Designing a minibinder against a Lachnospiraceae acyltransferase

Target acyltransferase: MTTGPCYIKIIENAKCRIGDKVFMNHNCSITCAKEITIGGNCNLANNIVIVDHDHNIGDTGVVAGLNSKLIYIGNNVWIGANVTILKGVIIGDDAIVAAGAVVRQDIPNCEIWGGVPARKICKLGERYVN

Starting binder: SNSSSSYVSMDAMSAVFEVLVELYRENTPKEVLKILESEPTALEIFKDVFEEFGLSDAQKKSARNKALKRAKRYHAAAQ

Predicted complex (target, then binder):
């Protein structure tokens, strides 16, 4: 049940590369119109959406043409359930993306990001004592 | 086999890593490392996940060690 189907669509001349030892849980959707790279030793939880493009929107709805920008995901990245990764995002090595996040900014190496839109999770400077 | 005493399913590890994210919301990287370096404290922090997934003692140690490895790396990167 948890290892059910995933959807991978590669539009003409697009490039999609997935490295070694990548685990994808069920119901992940990768739609590649330009370029999506996922490094090695990544863990993708269920229901993840990775899309390197969007459509132009006119007054009456969707119009022709795609706005595409590559996505790069480094090595040893952990991506929680129900995460959406949008066009142009670069995720560094060893990052963690919290479940439910919508990622529309780059995530540096060794950082934890979460939320909608995703923001860095880091308590800095001063220790709280309750 | 996957029935070995230390194997932890990806669903269980996902839950463990979500608890780890919560730790980083409230604590500095140094503080998270200290929490996870204490085995009794780490096992208490993850206890609800361990009960939900029915982890054995060997599986609990394996899950904590994976979280601890991440915390060590993040503490080093924060220096």
């Amino acid at each position: 049940m948890t290892t059910g189907p995933c959807y991978i669509k590669i539009i003409e001349n697009a490039k999609c590369r997935i490295g070694d030892k990548v685990f994808m849980n069920h119901n992940c959707s990768i739609t590649c119109a330009k370029e999506i790279t996922i490094g090695g030793n990544c863990n993708l939880a269920n229901n993840i959406v990775i899309v390197d493009h969007d459509h132009n929107i006119g007054d009456t709805g969707v119009v022709a043409g795609l706005n595409s920008k590559l996505i790069y995901i480094g090595n040893n990245v952990w991506i929680g359930a129900n995460v959406t990764i949008l066009k142009g995002v670069i995720i560094g090595d060893d990052a963690i993306v919290a479940a439910g996040a919508v990622v529309r900014q780059d995530i540096p190496n060794c950082e934890i990001w979460g939320g909608v839109p995703a923001r860095k999770i880091c308590k800095l400077g001063e220790r709280y004592v309750n | 086999s996957n029935s070995s005493s230390s194997y932890v399913s990806m669903d269980a590890m996902s839950a463990v890593f979500e608890v780890l994210v919560e730790l980083y919301r409230e604590n500095t990287p140094k503080e998270v490392l200290k929490i996870l370096e204490s085995e009794p404290t780490a096992l208490e922090i993850f206890k609800d996940v361990f009960e939900e997934f029915g982890l054995s003692d060997a599986q609990k140690k394996s899950a904590r060690n994976k979280a601890l490895k991440r915390a060590k790396r993040y503490h080093a990167a924060a220096q």

All structures and outcomes here are computed predictions, with no affinity measurements behind them.

1. What does Tyr24Gln + Arg25Trp do to the starting binder? These helix 1 residues rest on target Ile112 and Ile121, respectively. Result: Predicted affinity decreases sharply, and no reliable pose emerges. Losing the aromatic cover over Ile112 or adding a bulky indole could be responsible.

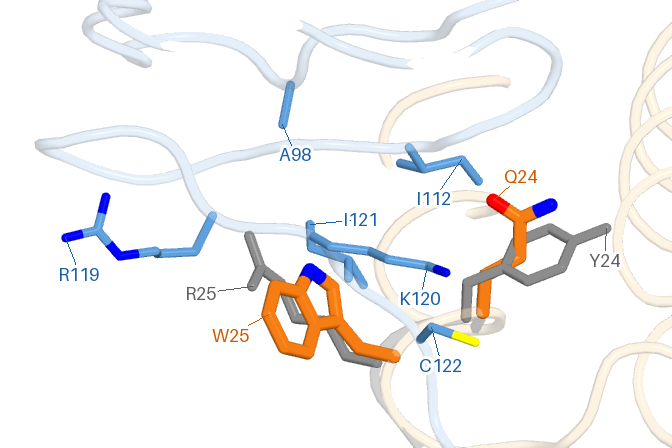
Tyr24Gln + Arg25Trp overlaid on the earlier pose near Ile112 and Ile121, with old side chains gray, new ones orange and target residues blue. The close-ups each come from a single predicted structure, whose polar contacts are dashed; a bond that most other predictions lack is treated as absent in the text.

2. How does the binder fare with Glu26Ser + Arg70His? Glu26 hydrogen-bonds through its backbone to target Lys123; Arg70, in helix 4, bonds to the backbone of target Asn76 and Asp94 and leans on Ile96. Result: Predicted affinity decreases. Ser26 only grazes Lys123, though binder Tyr24 and Glu31 pick up that lysine. His70 keeps Asp94 and Ile96 and adds Cys110 and Ile112, but loses Asn76, perhaps for lack of reach.

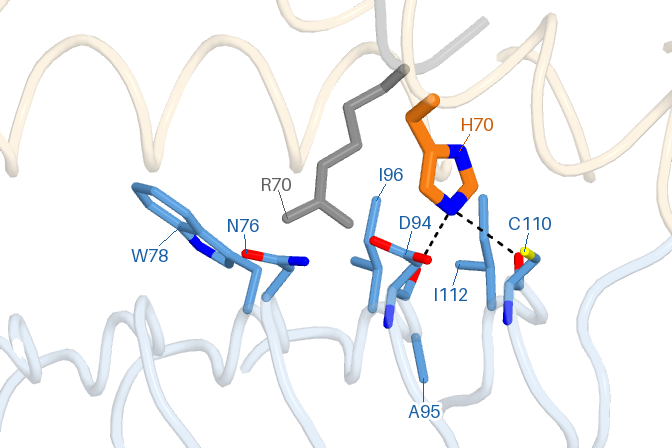
Arg70His beside target Asn76, Asp94, Ile96 and Cys110.

3. What follows from Asp11Thr + Tyr24Arg in helix 1? Binder Asp11 hydrogen-bonds to target Asn25, while Tyr24 covers Ile112. Result: There is a large decrease in predicted affinity, with no dependable placement of the binder. A charged arginine may be a poor partner for isoleucine, although threonine could also forfeit the Asn25 bond.

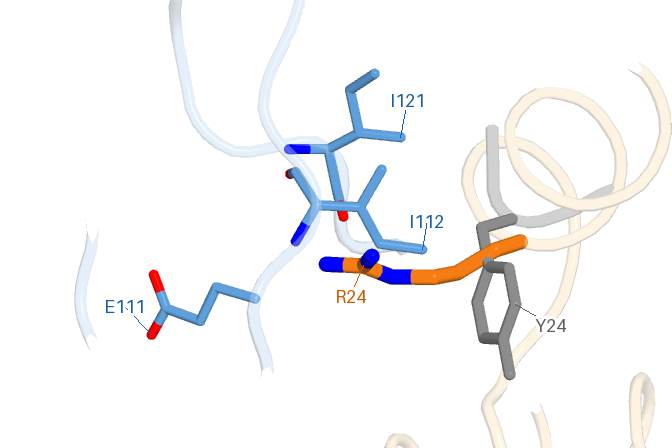
Tyr24Arg overlaid on the earlier pose, near target Ile112 and Ile121.

4. What happens with Glu18Asp + Tyr24Asn? In helix 1, binder Glu18 hydrogen-bonds to the backbone of target Ala99, and Tyr24 lies against Ile112. Result: Predicted affinity decreases steeply, and the pose is again uncertain. Aspartate may be too short to reach Ala99. Still, three polar replacements of Tyr24 now share this outcome, suggesting its ring matters, though none is tested alone.

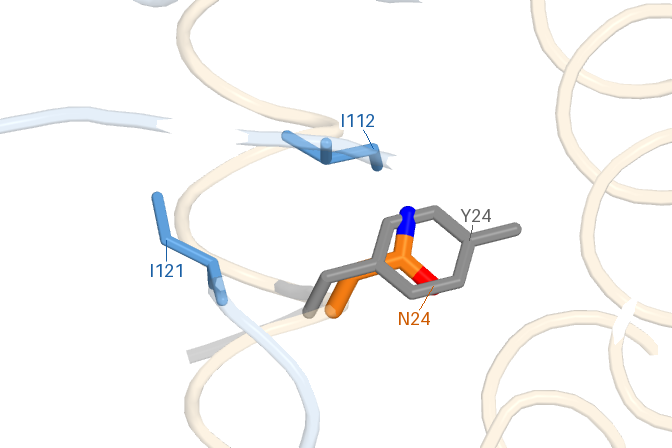
Tyr24Asn overlaid on the earlier pose, beside target Ile112 and Ile121.

5. How does Arg25Tyr + Arg70Val compare? Binder Arg25 touches target Ile121, and Arg70 spans Asn76, Asp94 and Ile96. Result: The variant shows a large decrease in predicted affinity. Tyr25 still meets Ile121, but Val70 retains only Ile96. Binder Tyr74 gains a bond to the Ile121 backbone, while Val21 leaves Ile112. Valine's short side chain cannot hydrogen-bond, which plausibly costs an anchor.

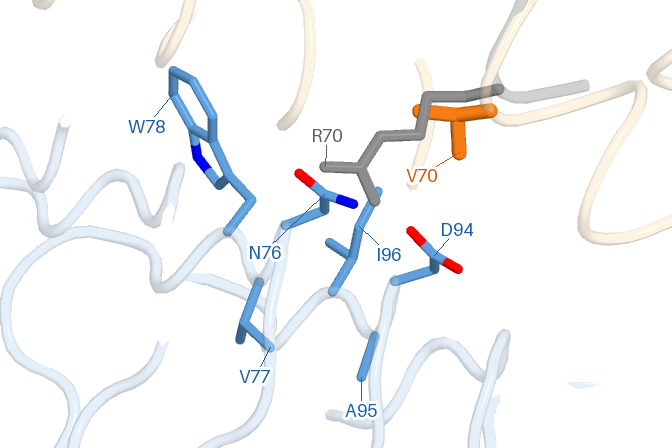
Arg70Val with target Asn76, Asp94 and Ile96.

6. What is the effect of Phe17Met + Tyr74Phe? Binder Phe17, in helix 1, sits on target Trp78 and Ile96; Tyr74, in helix 4, bonds to the Asp94 backbone and contacts Ile96, Cys110 and Ile112. Result: Predicted affinity increases, making this variant the current lead. Met17 keeps both partners, and Phe74 stays on Cys110 and Ile112 without the hydrogen bond. Flexible methionine may fit more easily, or this largely nonpolar patch may prefer a ring with no hydroxyl.

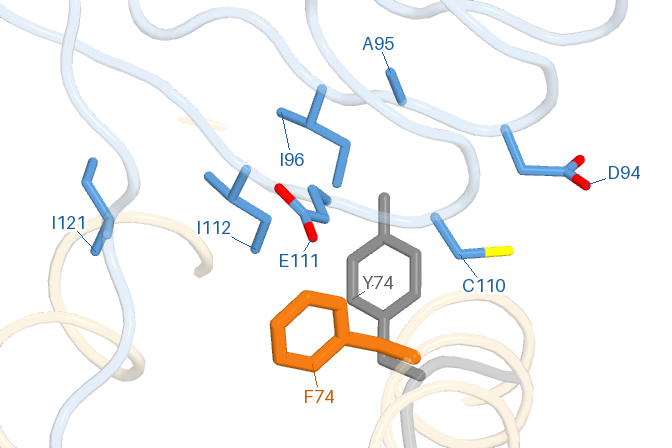
Tyr74Phe among target Asp94, Ile96, Cys110 and Ile112.

7. What does Met13Gln + Ala77Gln do to the current lead? Binder Met13, in helix 1, contacts target Trp78, and Ala77, in helix 4, contacts Cys110. Result: Predicted affinity decreases. Both glutamines keep those partners, so the contacts alone offer no explanation. Polar amides may simply suit these nonpolar surfaces less well.

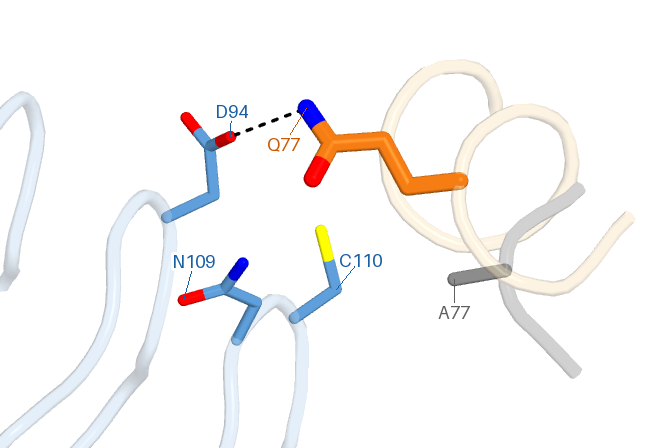
Ala77Gln near target Asp94, Asn109 and Cys110.

8. How does helix 4 respond to Arg70Tyr + Arg73Lys? Binder Arg70 bonds to the backbone of target Asn76 and Asp94 and touches Ile96; Arg73 forms a salt bridge with Asp94. Result: An increase in predicted affinity makes this the current lead. Tyr70 keeps the Asn76 bond and lies across Asp94 and Ile96. Lys73 preserves the salt bridge, and binder Glu31 forms another with target Lys123. Tyrosine may help by combining polar reach with a broad packing surface, though its share is not isolated.

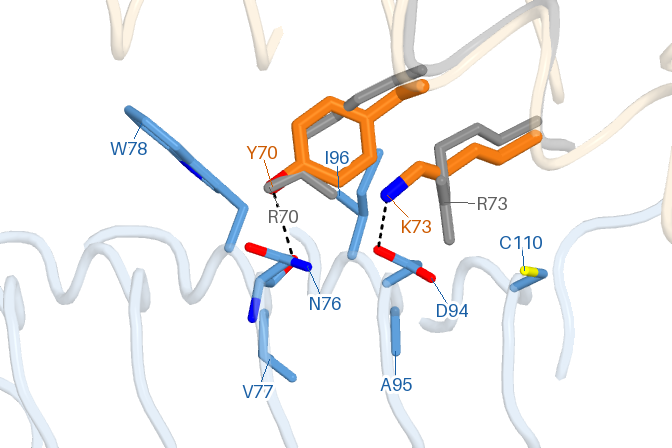
Arg70Tyr + Arg73Lys beside target Asn76, Asp94 and Ile96.

9. What comes of Met17Ser + Arg25Leu? Binder Met17 lies against target Trp78 and Ile96, and Arg25 against Ile121. Result: Predicted affinity decreases greatly, and no trustworthy pose remains. Small, polar serine would probably leave a gap between Trp78 and Ile96, but leucine may contribute too.

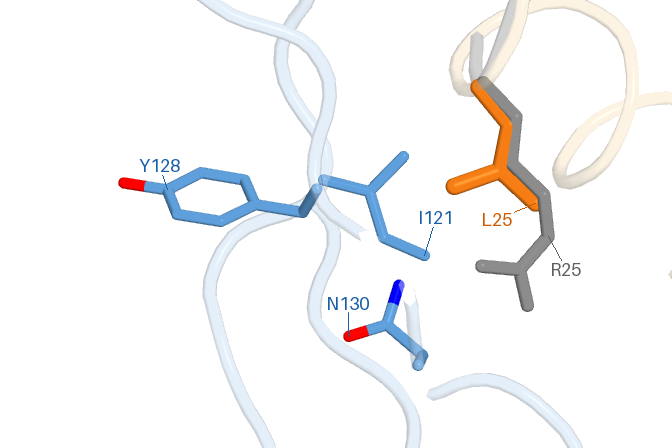
Arg25Leu overlaid on the earlier pose, near target Ile121, Tyr128 and Asn130.

10. Where does Arg25Glu + Phe74Met leave the binder? Arg25 contacts target Ile121, while Phe74 in the current lead covers Ile96, Cys110, Glu111 and Ile112. Result: Predicted affinity is essentially unchanged, so neither substitution is kept. Glu25 only brushes Ile121 through Leu124, Met74 holds all its site except Glu111, and binder Tyr24 gains a backbone bond to target Lys123. Both substitutions may be tolerated, or their effects may cancel.

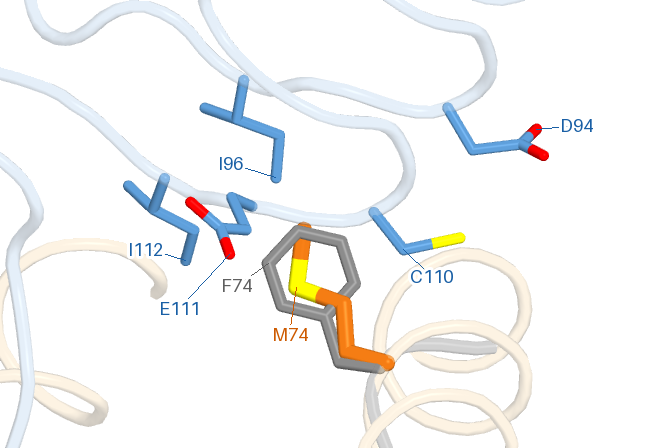
Phe74Met with target Ile96, Cys110, Glu111 and Ile112.

11. What changes with Met17Val + Phe74Trp? Binder Met17 touches target Trp78 and Ile96; Phe74 touches Ile96 and Cys110 through Ile112. Result: A large decrease in predicted affinity follows. Val17 and Trp74 both lose Ile96 while keeping their other partners. Valine is probably too short, and the indole may be too large to settle where the phenyl ring does.

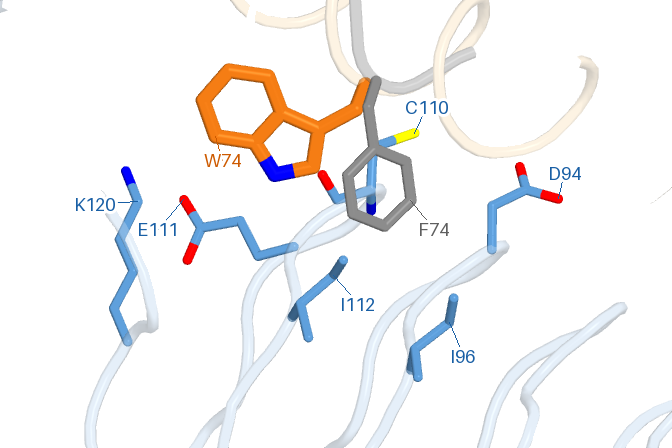
Phe74Trp near target Ile96, Cys110 and Ile112.

12. How does Ser14Ile + Phe74Met perform? Binder Ser14, in helix 1, lightly touches target Ala45 and Trp78, and Phe74 covers Ile96 and Cys110 through Ile112. Result: Predicted affinity decreases sharply. Ile14 now presses on Ala45 and Trp78, and Met74 keeps all four partners. Since Met74 also appears in the neutral variant 10, suspicion falls on isoleucine crowding a tight spot, although Glu25 could have masked a cost there.

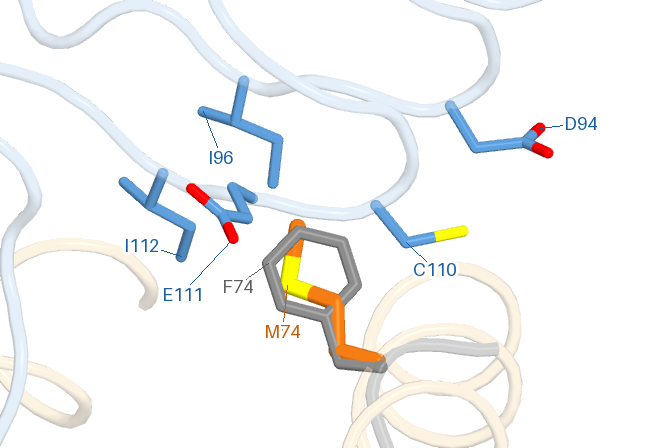
Phe74Met against target Ile96, Cys110, Glu111 and Ile112.

13. What does Ser5Pro + Arg25Glu bring? Binder Ser5 lies in a loop without lasting target contact, and Arg25 rests on target Ile121. Result: Predicted affinity increases, and the variant becomes the current lead. Pro5 makes no lasting contact either, and Glu25 still rests on Ile121, so the contacts do not explain the gain. Proline may stiffen the loop, or glutamate may suit the nearby target Lys123.

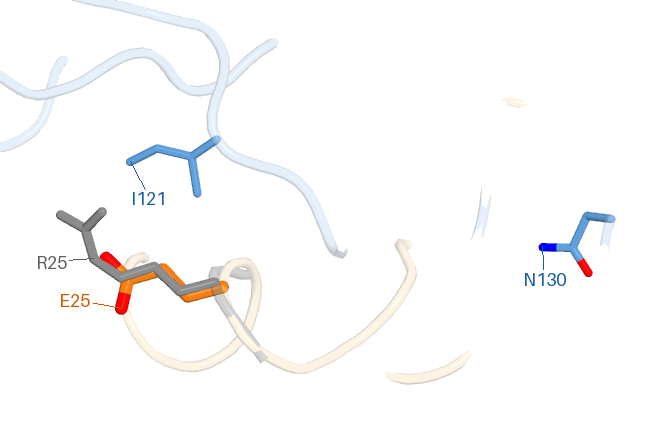
Arg25Glu beside target Ile121 and Asn130.

14. What is the outcome of Met10Phe + Thr28Gln? Binder Met10, in helix 1, nestles among target Phe23, Asn25, Asn43, Leu44, Ala45 and Trp78; Thr28, in a loop, skims Lys123 and Glu126. Result: Predicted affinity decreases. Phe10 keeps the same neighbors and Gln28 hydrogen-bonds to Glu126, but binder Glu18 loses its Ala99 bond and Glu31 its Lys123 salt bridge. Either substitution may nudge the binder out of position.

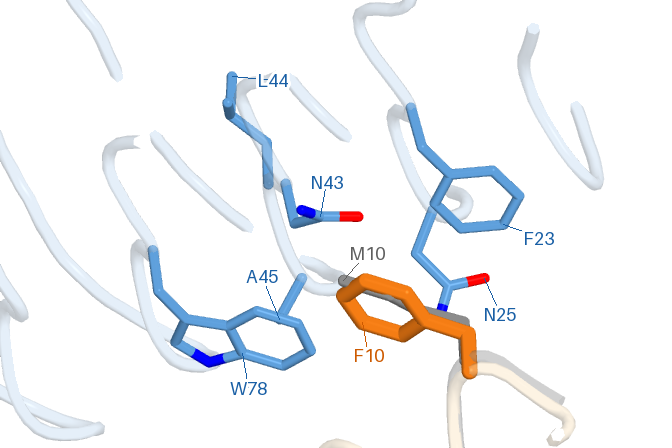
Met10Phe among target Phe23, Asn43, Ala45 and Trp78.

15. How does the current lead take Asp11Ser + Phe74Asn? Binder Asp11 now only grazes target Asn25, while Phe74 covers Ile96 and Cys110 through Ile112. Result: The decrease in predicted affinity is large. Ser11 has no stable partner, and Asn74 bonds to the Cys110 backbone and touches Ile112 but leaves Ile96. Despite some new contacts elsewhere, binder Met10, Glu18 and Glu31 lose their links to target Asn25, Ala99 and Lys123, respectively. A hydrogen bond seems a poor exchange for the ring's nonpolar packing.

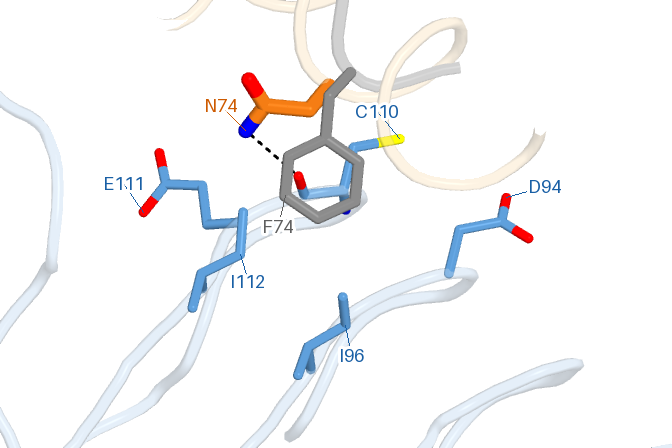
Phe74Asn near target Ile96, Cys110 and Ile112.

16. What happens with Tyr70Val + Phe74Trp? Binder Tyr70 bonds to the target Asn76 backbone and lies on Asp94 and Ile96; Phe74 covers Ile96 and Cys110 through Ile112. Result: Predicted affinity decreases greatly. Val70 retains only Ile96, while Trp74 bonds to the Cys110 backbone but leaves both isoleucines. Binder Met10, Met17 and Glu18 also lose contacts. Both substitutions appear in earlier large decreases, so either may fit poorly.

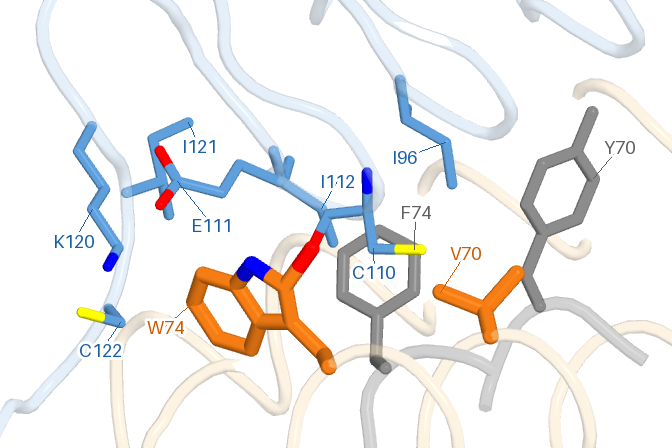
Tyr70Val + Phe74Trp near target Ile96, Cys110 and Ile112.

The best design is variant 13, carrying Ser5Pro + Phe17Met + Arg25Glu + Arg70Tyr + Arg73Lys + Tyr74Phe. Its predicted affinity is far above the starting binder's, and its interface is modelled with confidence.

Final binder: SNSSPSYVSMDAMSAVMEVLVELYEENTPKEVLKILESEPTALEIFKDVFEEFGLSDAQKKSARNKALKYAKKFHAAAQ

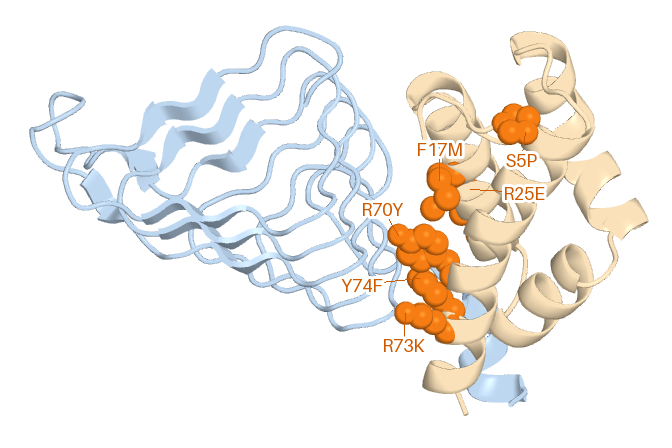
The whole final complex, with the target pale blue, the binder pale orange and the side chains that differ from the start as orange spheres.

What does this target want from a binder? The predictions favor well-fitted nonpolar side chains over target Trp78, Ile96, Cys110 and Ile112. In binder helix 1, that means methionine at 10, 13 and 17, valine at 21 and tyrosine at 24. In helix 4, it means phenylalanine at 74 and alanine at 77.

The favored polar links run from binder Glu18 and Tyr70 to the backbone of target Ala99 and Asn76, with salt bridges from Lys73 to Asp94 and Glu31 to Lys123. Glutamate suits position 25, beside target Ile121.

The predictions disfavor polar replacements for Tyr24, short side chains at 17 or 70, extra bulk at 14, large nonpolar residues at 25, and tryptophan or asparagine at 74. Because every variant pairs two substitutions, these preferences remain inferences.